Q: The target is formiminotransferase N-terminal subdomain domain-containing protein.

Target sequence: MSQIIECVPNFSEGIDSATIDAISNAVRSVPGATLLDVDPGSSTNRTVYTFVGDPESIVEAALAAAKAAYSLIDMRKHKGEHPA

Starting minibinder: NHLILFYASFGLLGPESEKEIKRVKEESKKGAEEVERKYKDPRIAAIKAVERMEKNVERKLKRWKAAGYDVERLERDFKGFFKELRKIVKAAL

In silico complex, binder last:
Amino acid sequence: MSQIIECVPNFSEGIDSATIDAISNAVRSVPGATLLDVDPGSSTNRTVYTFVGDPESIVEAALAAAKAAYSLIDMRKHKGEHPA
Amino acid sequence: NHLILFYASFGLLGPESEKEIKRVKEESKKGAEEVERKYKDPRIAAIKAVERMEKNVERKLKRWKAAGYDVERLERDFKGFFKELRKIVKAAL
């Protein structure tokens, strides 16, 4: 029996479209993963994604999404108003 | 500077996939809310989210195995996933 796994990540960013889109694109970059839904909530400042795939693809896509989220945030901390 | 929480729930899809997708979506939302409520320090919340996700996946793997699914590959893939996720979270803190 072929196993189809779903992953529903929840990120505490629901307003910044660049971040939301970067995470979406990270999921889409994994060939065996299919992004079914992106549900941004500005009032909760949270975005919920739903994607599916085989076991290997699902964990690869979840890691890609996490990397995208933390990379964008890390750049914001380092590119902030702290020149010295 | 602002709080980031990555929290995910996983499900094994079967004949009633729409119900399972909805259920897992609610599980993900509740899990994120509980971690954020319980751990006000965002660094602690991020670490505890990984721990909570891992425990939940371990329980699901046991349930799926008991239900007759072959979970050997899933167990290996999730172990690797959490190892790498911890690296990502640690580097961000």
């Amino acid at each position: 029996m072929s196993q189809i796994i779903e992953c529903v990540p929840n990120f505490s960013e629901g307003i910044d479209s660049a971040t939301i889109d970067a995470i979406s694109n990270a999921v889409r970059s994994v060939p065996g993963a299919t992004l079914l839904d992106v549900d941004p909530g500005s009032s909760t400042n949270r975005t919920v994604y739903t994607f599916v795939g085989d076991p290997e693809s699902i964990v690869e896509a979840a890691l890609a999404a996490a990397k995208a989220a933390y990379s964008l945030i890390d750049m914001r901390k380092h590119k902030g108003e702290h020149p010295a | 500077n602002h709080l980031i929480l990555f929290y995910a729930s996983f499900g094994l899809l079967g004949p009633e996939s729409e119900k399972e997708i909805k259920r897992v979506k609610e599980e993900s939302k509740k899990g994120a809310e509980e971690v954020e409520r319980k751990y006000k320090d965002p660094r602690i919340a991020a670490i505890k989210a990984v721990e909570r996700m891992e425990k939940n996946v371990e329980r699901k793997l046991k349930r799926w195995k008991a239900a007759g699914y072959d979970v050997e590959r899933l167990e290996r893939d999730f172990k690797g996933f959490f190892k790498e996720l911890r690296k990502i979270v640690k580097a961000a803190l």

All structures here are computed rather than measured, so every effect on binding is a prediction.

Might the binder's Ile4→Leu mutant be expected to bind more poorly?

A: No; predicted binding is similar, so the starting design remains the reference. In a binder loop, Ile4 rests against target Ile73. Leucine keeps that contact and also reaches target Phe11 and Ser12, while binder Phe6 trades target Phe11 for Ala65. The contacts seem to be redistributed without net benefit.

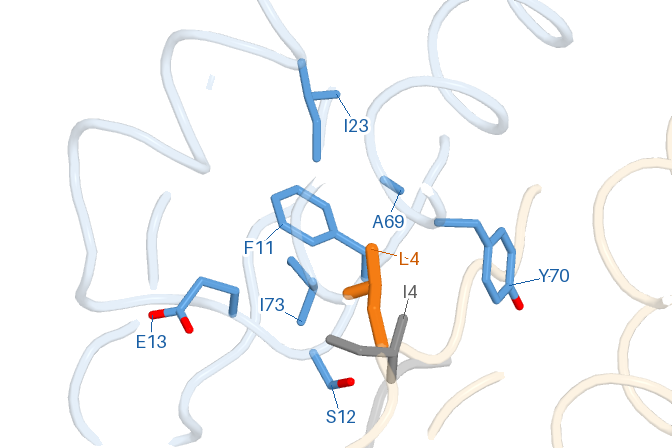
Ile4→Leu near target Phe11, Ser12 and Ile73, with the old side chain gray, the new one orange and target residues blue. In every panel, a dashed line is a polar contact in that particular model; the text follows the consensus of the predictions, so the two can differ.

Q: Does Glu33→Gln make a better or a worse binder?

A: Neither; it is predicted to stay comparable and is not kept. Glu33, in the binder's first helix, forms a salt bridge with target Arg46. Uncharged glutamine makes no lasting contact, which suggests that this bridge contributes little.

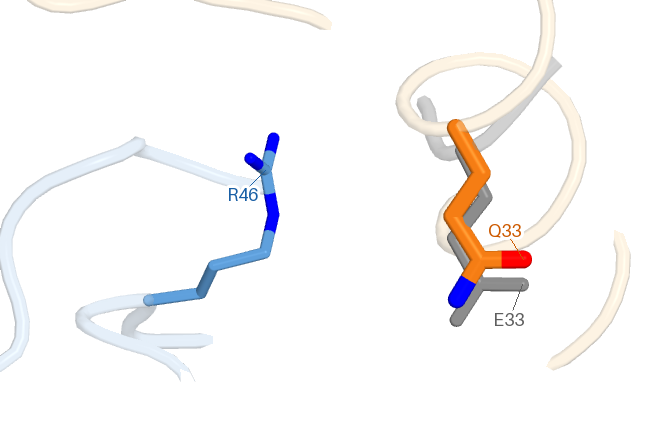
Glu33→Gln beside target Arg46.

Q: With Leu5→Ile, Ser9→Phe and Glu36→Gly, would the binder hold on more firmly?

A: No, about as firmly in the model, and the reference stands. Binder loop position 5 and strand position 9 keep their backbone hydrogen bonds to target Ser12 and Val8, bonds that need no particular side chain. Glycine removes binder Glu36's salt bridge to target Arg46, with no evident net cost in this combination.

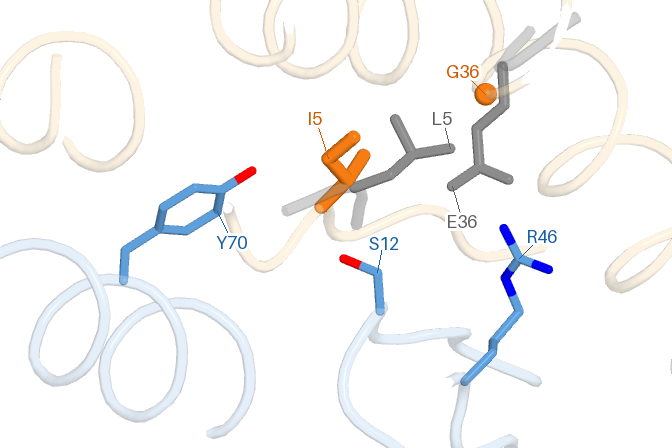
Leu5→Ile and Glu36→Gly with target Ser12, Arg46 and Tyr70.

Q: Would I regret ordering Tyr7→Phe, Lys29→Arg and Phe81→Tyr, binding-wise?

A: Not really; predicted binding is unchanged, and none is carried forward. Binder Phe7 retains the backbone pairing with target Asn10, and Tyr81, in the binder's third helix, covers target Val59, Ala62 and Leu63 as phenylalanine does. Binder Arg29 gives up lysine's contact with target Val48 and only grazes Asn10.

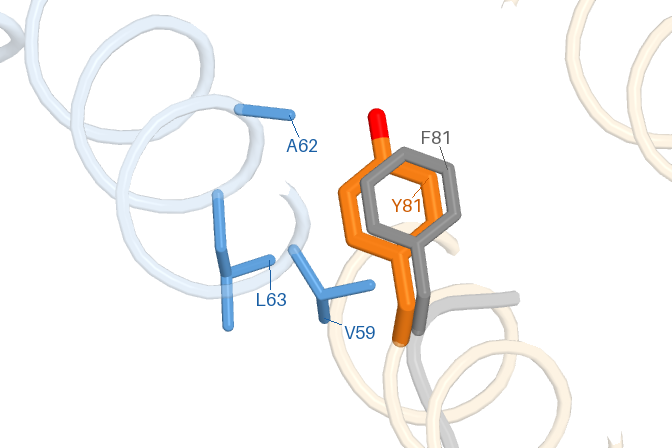
Phe81→Tyr against target Val59, Ala62 and Leu63.

Q: Is it true that Phe81→Met would leave binding unaffected?

A: Yes, essentially unaffected in the prediction, so the reference keeps Phe81. Methionine loses the ring's contact with target Ala62 but still lies against Val59 and Leu63. A flexible hydrophobic chain apparently serves this helical patch about as well as an aromatic ring.

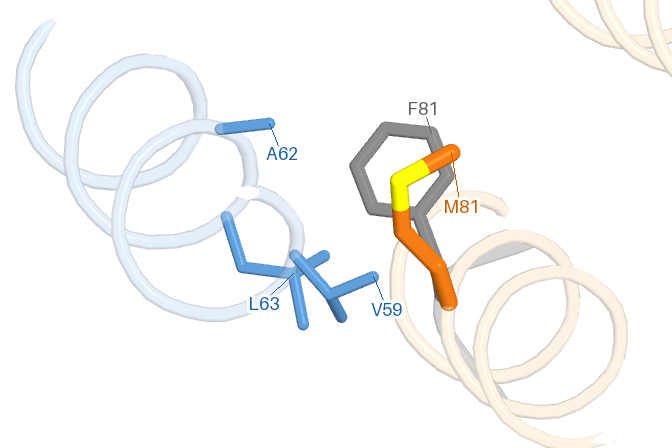
Phe81→Met against target Val59, Ala62 and Leu63.

Q: Might Phe10→Asn, Leu13→Asp and Leu74→Tyr together be expected to weaken binding?

A: Yes, poorer binding is expected, and the mutant is dropped. On the binder's strand, position 10 loses its packing against target Cys7. Just beyond, binder Asp13 loses leucine's contacts with target Ile4 and Glu6, including the backbone pairing with Ile4. Binder Tyr74 still meets target Ile5 and Pro55 and adds a hydrogen bond to Gln3, but the binder shifts and its Leu5 lets go of target Ser12. Replacing hydrophobic residues with polar ones plausibly loosens the paired strands, though no substitution is isolated.

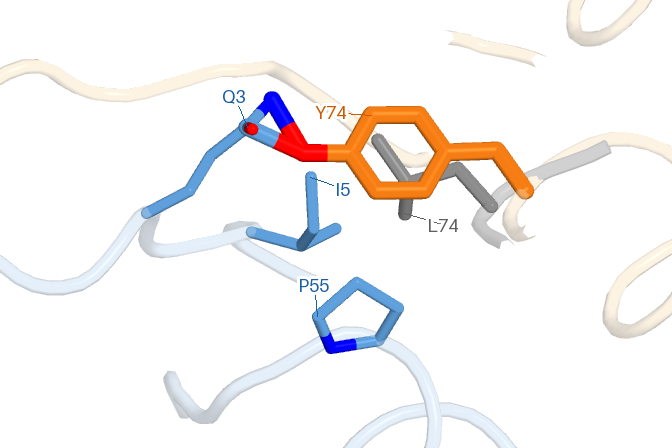
Leu74→Tyr with target Gln3, Ile5 and Pro55.

Q: Do Leu12→Val, Glu20→Phe and Val89→Ala make a better or a worse binder?

A: A worse binder, by prediction, so the reference holds. At binder strand position 12, the shorter valine keeps target Ile5 but loses Gln3. In the binder's third helix, both position 89 and Ala92 lose target Tyr70. Binder Phe20 removes a negative charge near target Glu6 but hardly reaches that residue. The lost packing may outweigh any relief from repulsion.

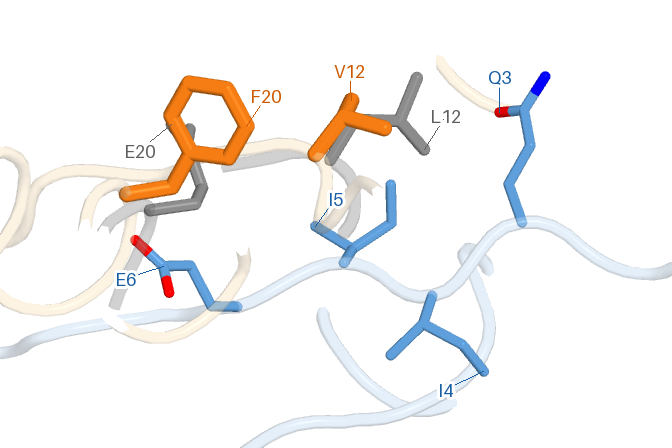
Leu12→Val and Glu20→Phe near target Gln3, Ile4, Ile5 and Glu6.

Q: Given Asn1→Lys, Leu3→Tyr and Phe78→Met, would the binder grip more firmly?

A: No, the modeled grip is about the same, and none is kept. Binder position 1 has little contact either way. In the same loop, Tyr3 turns a glancing contact with target Ser12 into a backbone hydrogen bond, while binder Met78 only brushes target Val59, where phenylalanine sits snugly. These changes may be minor or may cancel.

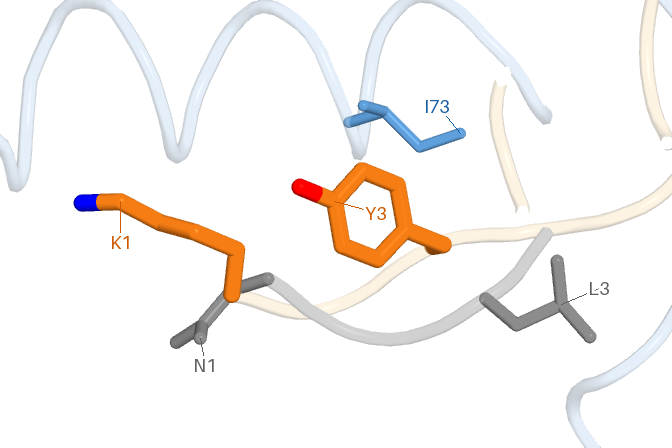
Leu3→Tyr and Asn1→Lys with target Ile73.

Q: Is Ser9→Lys something I'd regret ordering?

A: No, it improves predicted binding and becomes the reference. Lysine makes the same backbone pairing with target Val8 as serine, with no new side-chain contact. Elsewhere, binder Tyr7 and Ser28 gain backbone hydrogen bonds with target Asn10, binder Phe10 reaches target Ile5, and binder Ile21 leaves target Glu6. The strand may settle differently, but lysine's own contacts do not explain the gain.

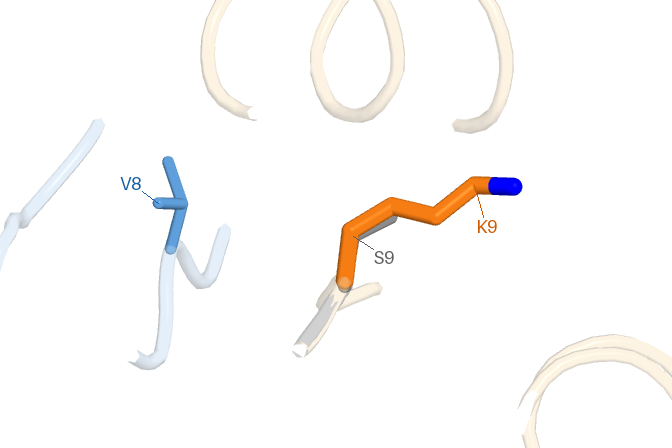
Ser9→Lys beside target Val8.

Q: Is it true that Leu13→Tyr, Ile88→Thr and Val89→His would leave binding unaffected?

A: No, predicted binding drops, so the Lys9 reference stays. Binder Tyr13 keeps its hold on target Ile4 and exchanges Glu6 for Leu36 and Val52. Binder Thr88 still touches target Lys67 and Tyr70, and binder His89 still touches that tyrosine. More polar side chains may suit its ring less well, but the contacts largely survive and do not identify a cause.

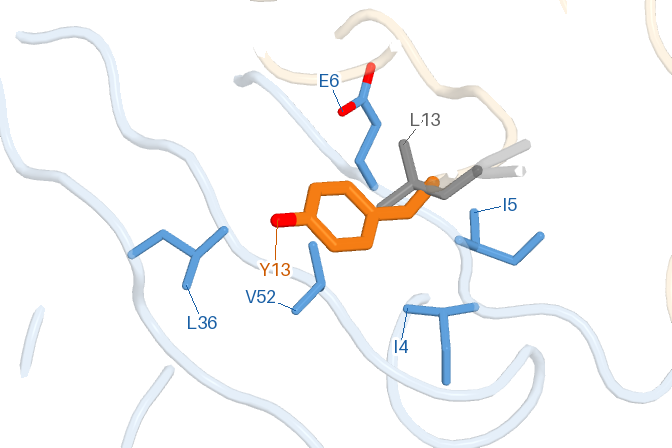
Leu13→Tyr among target Ile4, Glu6, Leu36 and Val52.

Q: Might the mutant with Tyr69→Glu, Leu74→Ile and Asp77→Leu be expected to bind more poorly?

A: No; it is predicted to bind better, and all three join Lys9 in the reference. In a binder loop, Glu69 hydrogen-bonds to target Gln3, which tyrosine only skims. In the binder's third helix, Ile74 preserves the packing against target Ile5 and Pro55. Binder Asp77 touches only target Val59, whereas leucine also covers Pro55 and Glu56, and binder Arg73 regains its salt bridge to that glutamate. Replacing a carboxylate with a hydrophobic chain plausibly suits a nonpolar patch beside an acidic residue, though the credit belongs to the set.

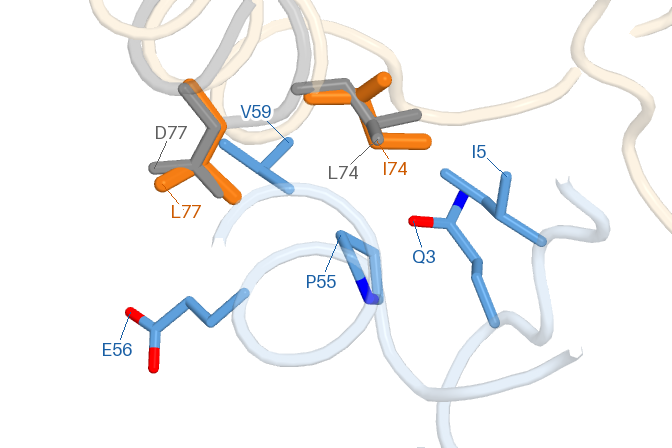
Leu74→Ile and Asp77→Leu with target Gln3, Ile5, Pro55, Glu56 and Val59.

Q: Does Arg59→Lys turn this into a better or a worse binder?

A: Neither; computed binding stays comparable, and the reference keeps arginine. This position in the binder's second helix has no persistent target contact with either side chain, and the positive charge is conserved.

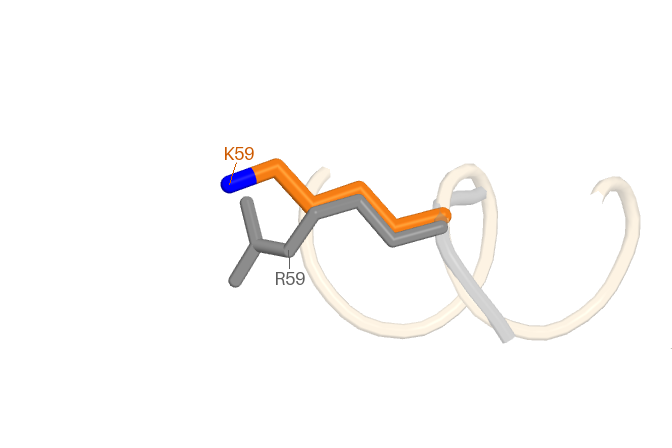
Arg59→Lys, with no target residue close enough to be drawn.

Q: With Lys9→His, Gly11→Arg and Phe81→Met, would the binder hold on more firmly?

A: No, less firmly in the prediction, and the mutant is set aside. Both binder strand positions keep their backbone pairing, and Arg11 even adds a salt bridge to target Glu6. However, binder Val24 loses that glutamate, binder Tyr7 loses a hydrogen bond to target Asn10, and binder Met81 again misses target Ala62. Since Phe81→Met alone is neutral in the starting design, suspicion falls on the strand substitutions. Arginine may crowd the space that glycine leaves open.

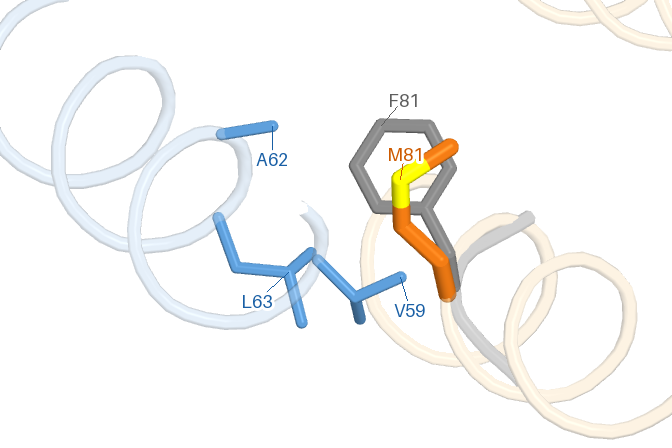
Phe81→Met beside target Val59, Ala62 and Leu63.

Q: Would I regret ordering Ser28→Thr?

A: Not really; expected binding is unchanged, and serine stays. From the binder's first helix, either hydroxyl bonds to the backbone of target Val8. Threonine, with its extra methyl group, adds packing against target Pro9 and Asn10 but loses serine's hydrogen bonding to Asn10, apparently an even trade.

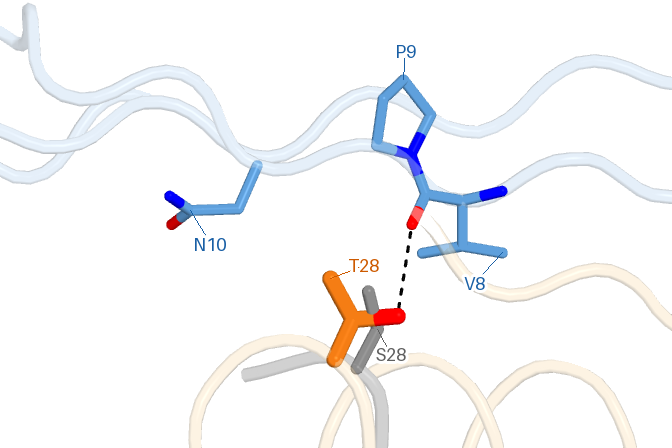
Ser28→Thr with target Val8, Pro9 and Asn10.

Q: Is it true that Leu3→Met, Leu5→Asn and Leu85→Met would leave binding unaffected?

A: Yes, essentially unaffected in the model, so the reference is retained. Binder Met3 keeps target Ile73, loses Tyr70 and gains a backbone hydrogen bond with Ser12, while binder Asn5 gives up leucine's bonds to that serine. Binder Met85 settles against target Leu63 and Ala66, which leucine scarcely reaches. Closer helix packing may offset the losses in the loop.

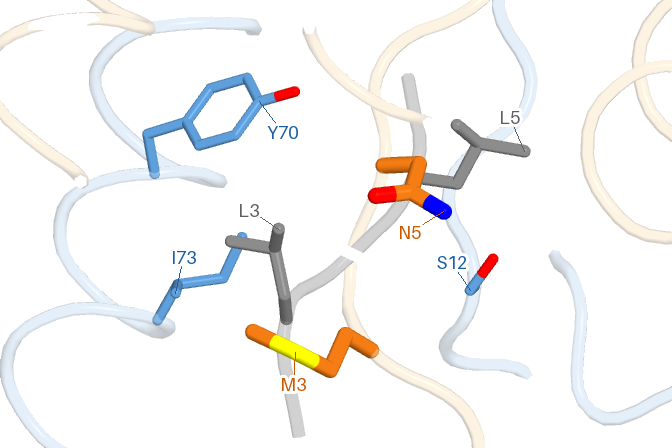
Leu5→Asn and Leu3→Met near target Ser12, Tyr70 and Ile73.

Q: Might Leu3→Ile, Lys9→Tyr and Leu77→Phe be expected to weaken binding?

A: No; predicted binding is similar, and none is adopted. Binder Ile3 largely loses leucine's packing against target Tyr70 and Ile73. Binder Tyr9 keeps the backbone pairing with target Val8, and binder Phe77 covers target Pro55, Glu56 and Val59 as leucine does. In this combination, position 9 apparently needs no positive charge, and position 77 accepts a larger hydrophobic group.

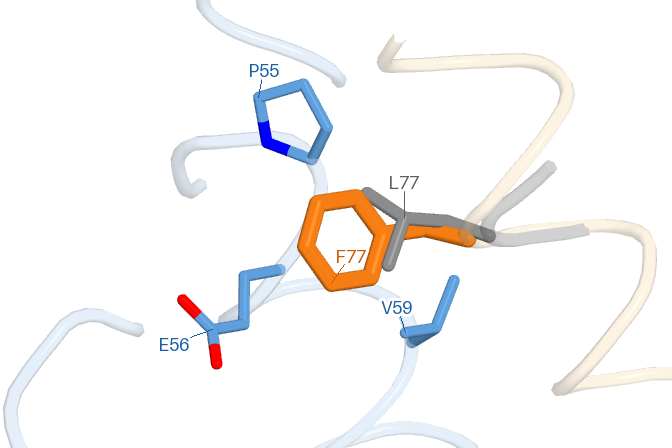
Leu77→Phe against target Pro55, Glu56 and Val59.

Q: Does Val24→Ile make a better or a worse binder?

A: Neither; it is predicted to be comparable, and valine stays. Both side chains reach from the binder's first helix to target Glu6 and Val8, so the added carbon finds no new partner. Binder Glu20 no longer sits near the like charge of target Glu6, without evident benefit.

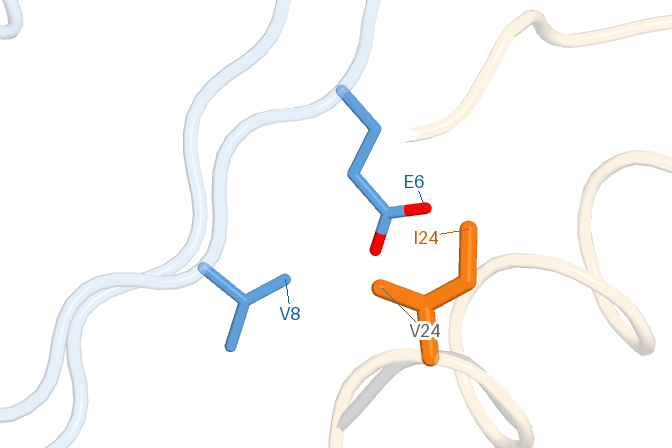
Val24→Ile beside target Glu6 and Val8.

Q: Which design comes out best overall?

A: The reference carrying Ser9→Lys, Tyr69→Glu, Leu74→Ile and Asp77→Leu. It is predicted to bind better than the starting design, and its interface is modeled with confidence.

Final sequence: NHLILFYAKFGLLGPESEKEIKRVKEESKKGAEEVERKYKDPRIAAIKAVERMEKNVERKLKRWKAAGEDVERIERLFKGFFKELRKIVKAAL

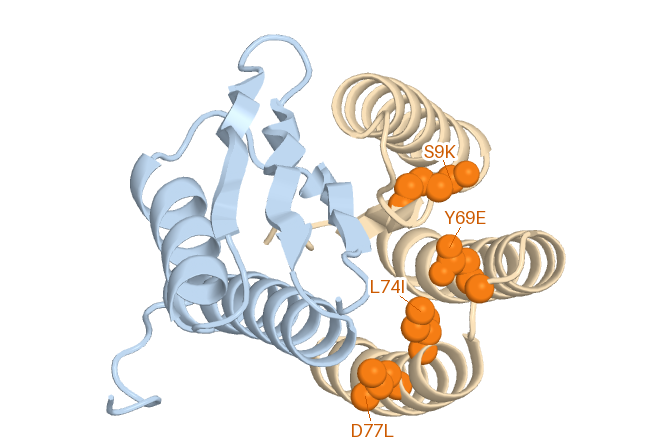
The whole final complex, with the target pale blue, the binder pale orange and the side chains that differ from the start as orange spheres.

Q: What does this target want from a binder?

A: The predictions favor a strand and flanking loops in which binder positions 5, 7, 9, 11 and 13 pair with the backbone of target Ser12, Asn10, Val8, Glu6 and Ile4. Along that stretch of the binder, they favor lysine over serine at 9, along with Gly11 and hydrophobic Phe10, Leu12 and Leu13. The binder's first helix supplies a small hydroxyl side chain at 28 for target Val8, plus Lys25 for target Asp37 and Asp39. Its salt bridges to target Arg46 seem individually dispensable.

They also favor a hydrophobic face on the binder's third helix. Ile74 and leucine or phenylalanine at 77 cover the area around target Pro55, with binder Glu69 and Arg73 making polar contacts nearby. An aromatic residue or methionine at binder position 81 meets target Val59 and Leu63, and binder Ile88 and Val89 meet target Tyr70.

The changes to avoid in the binder are polar replacements at 10, 13, 88 and 89, smaller side chains at 12 and 89, and bulk at 11. Each of these cautions is an inference from mutants carrying several substitutions.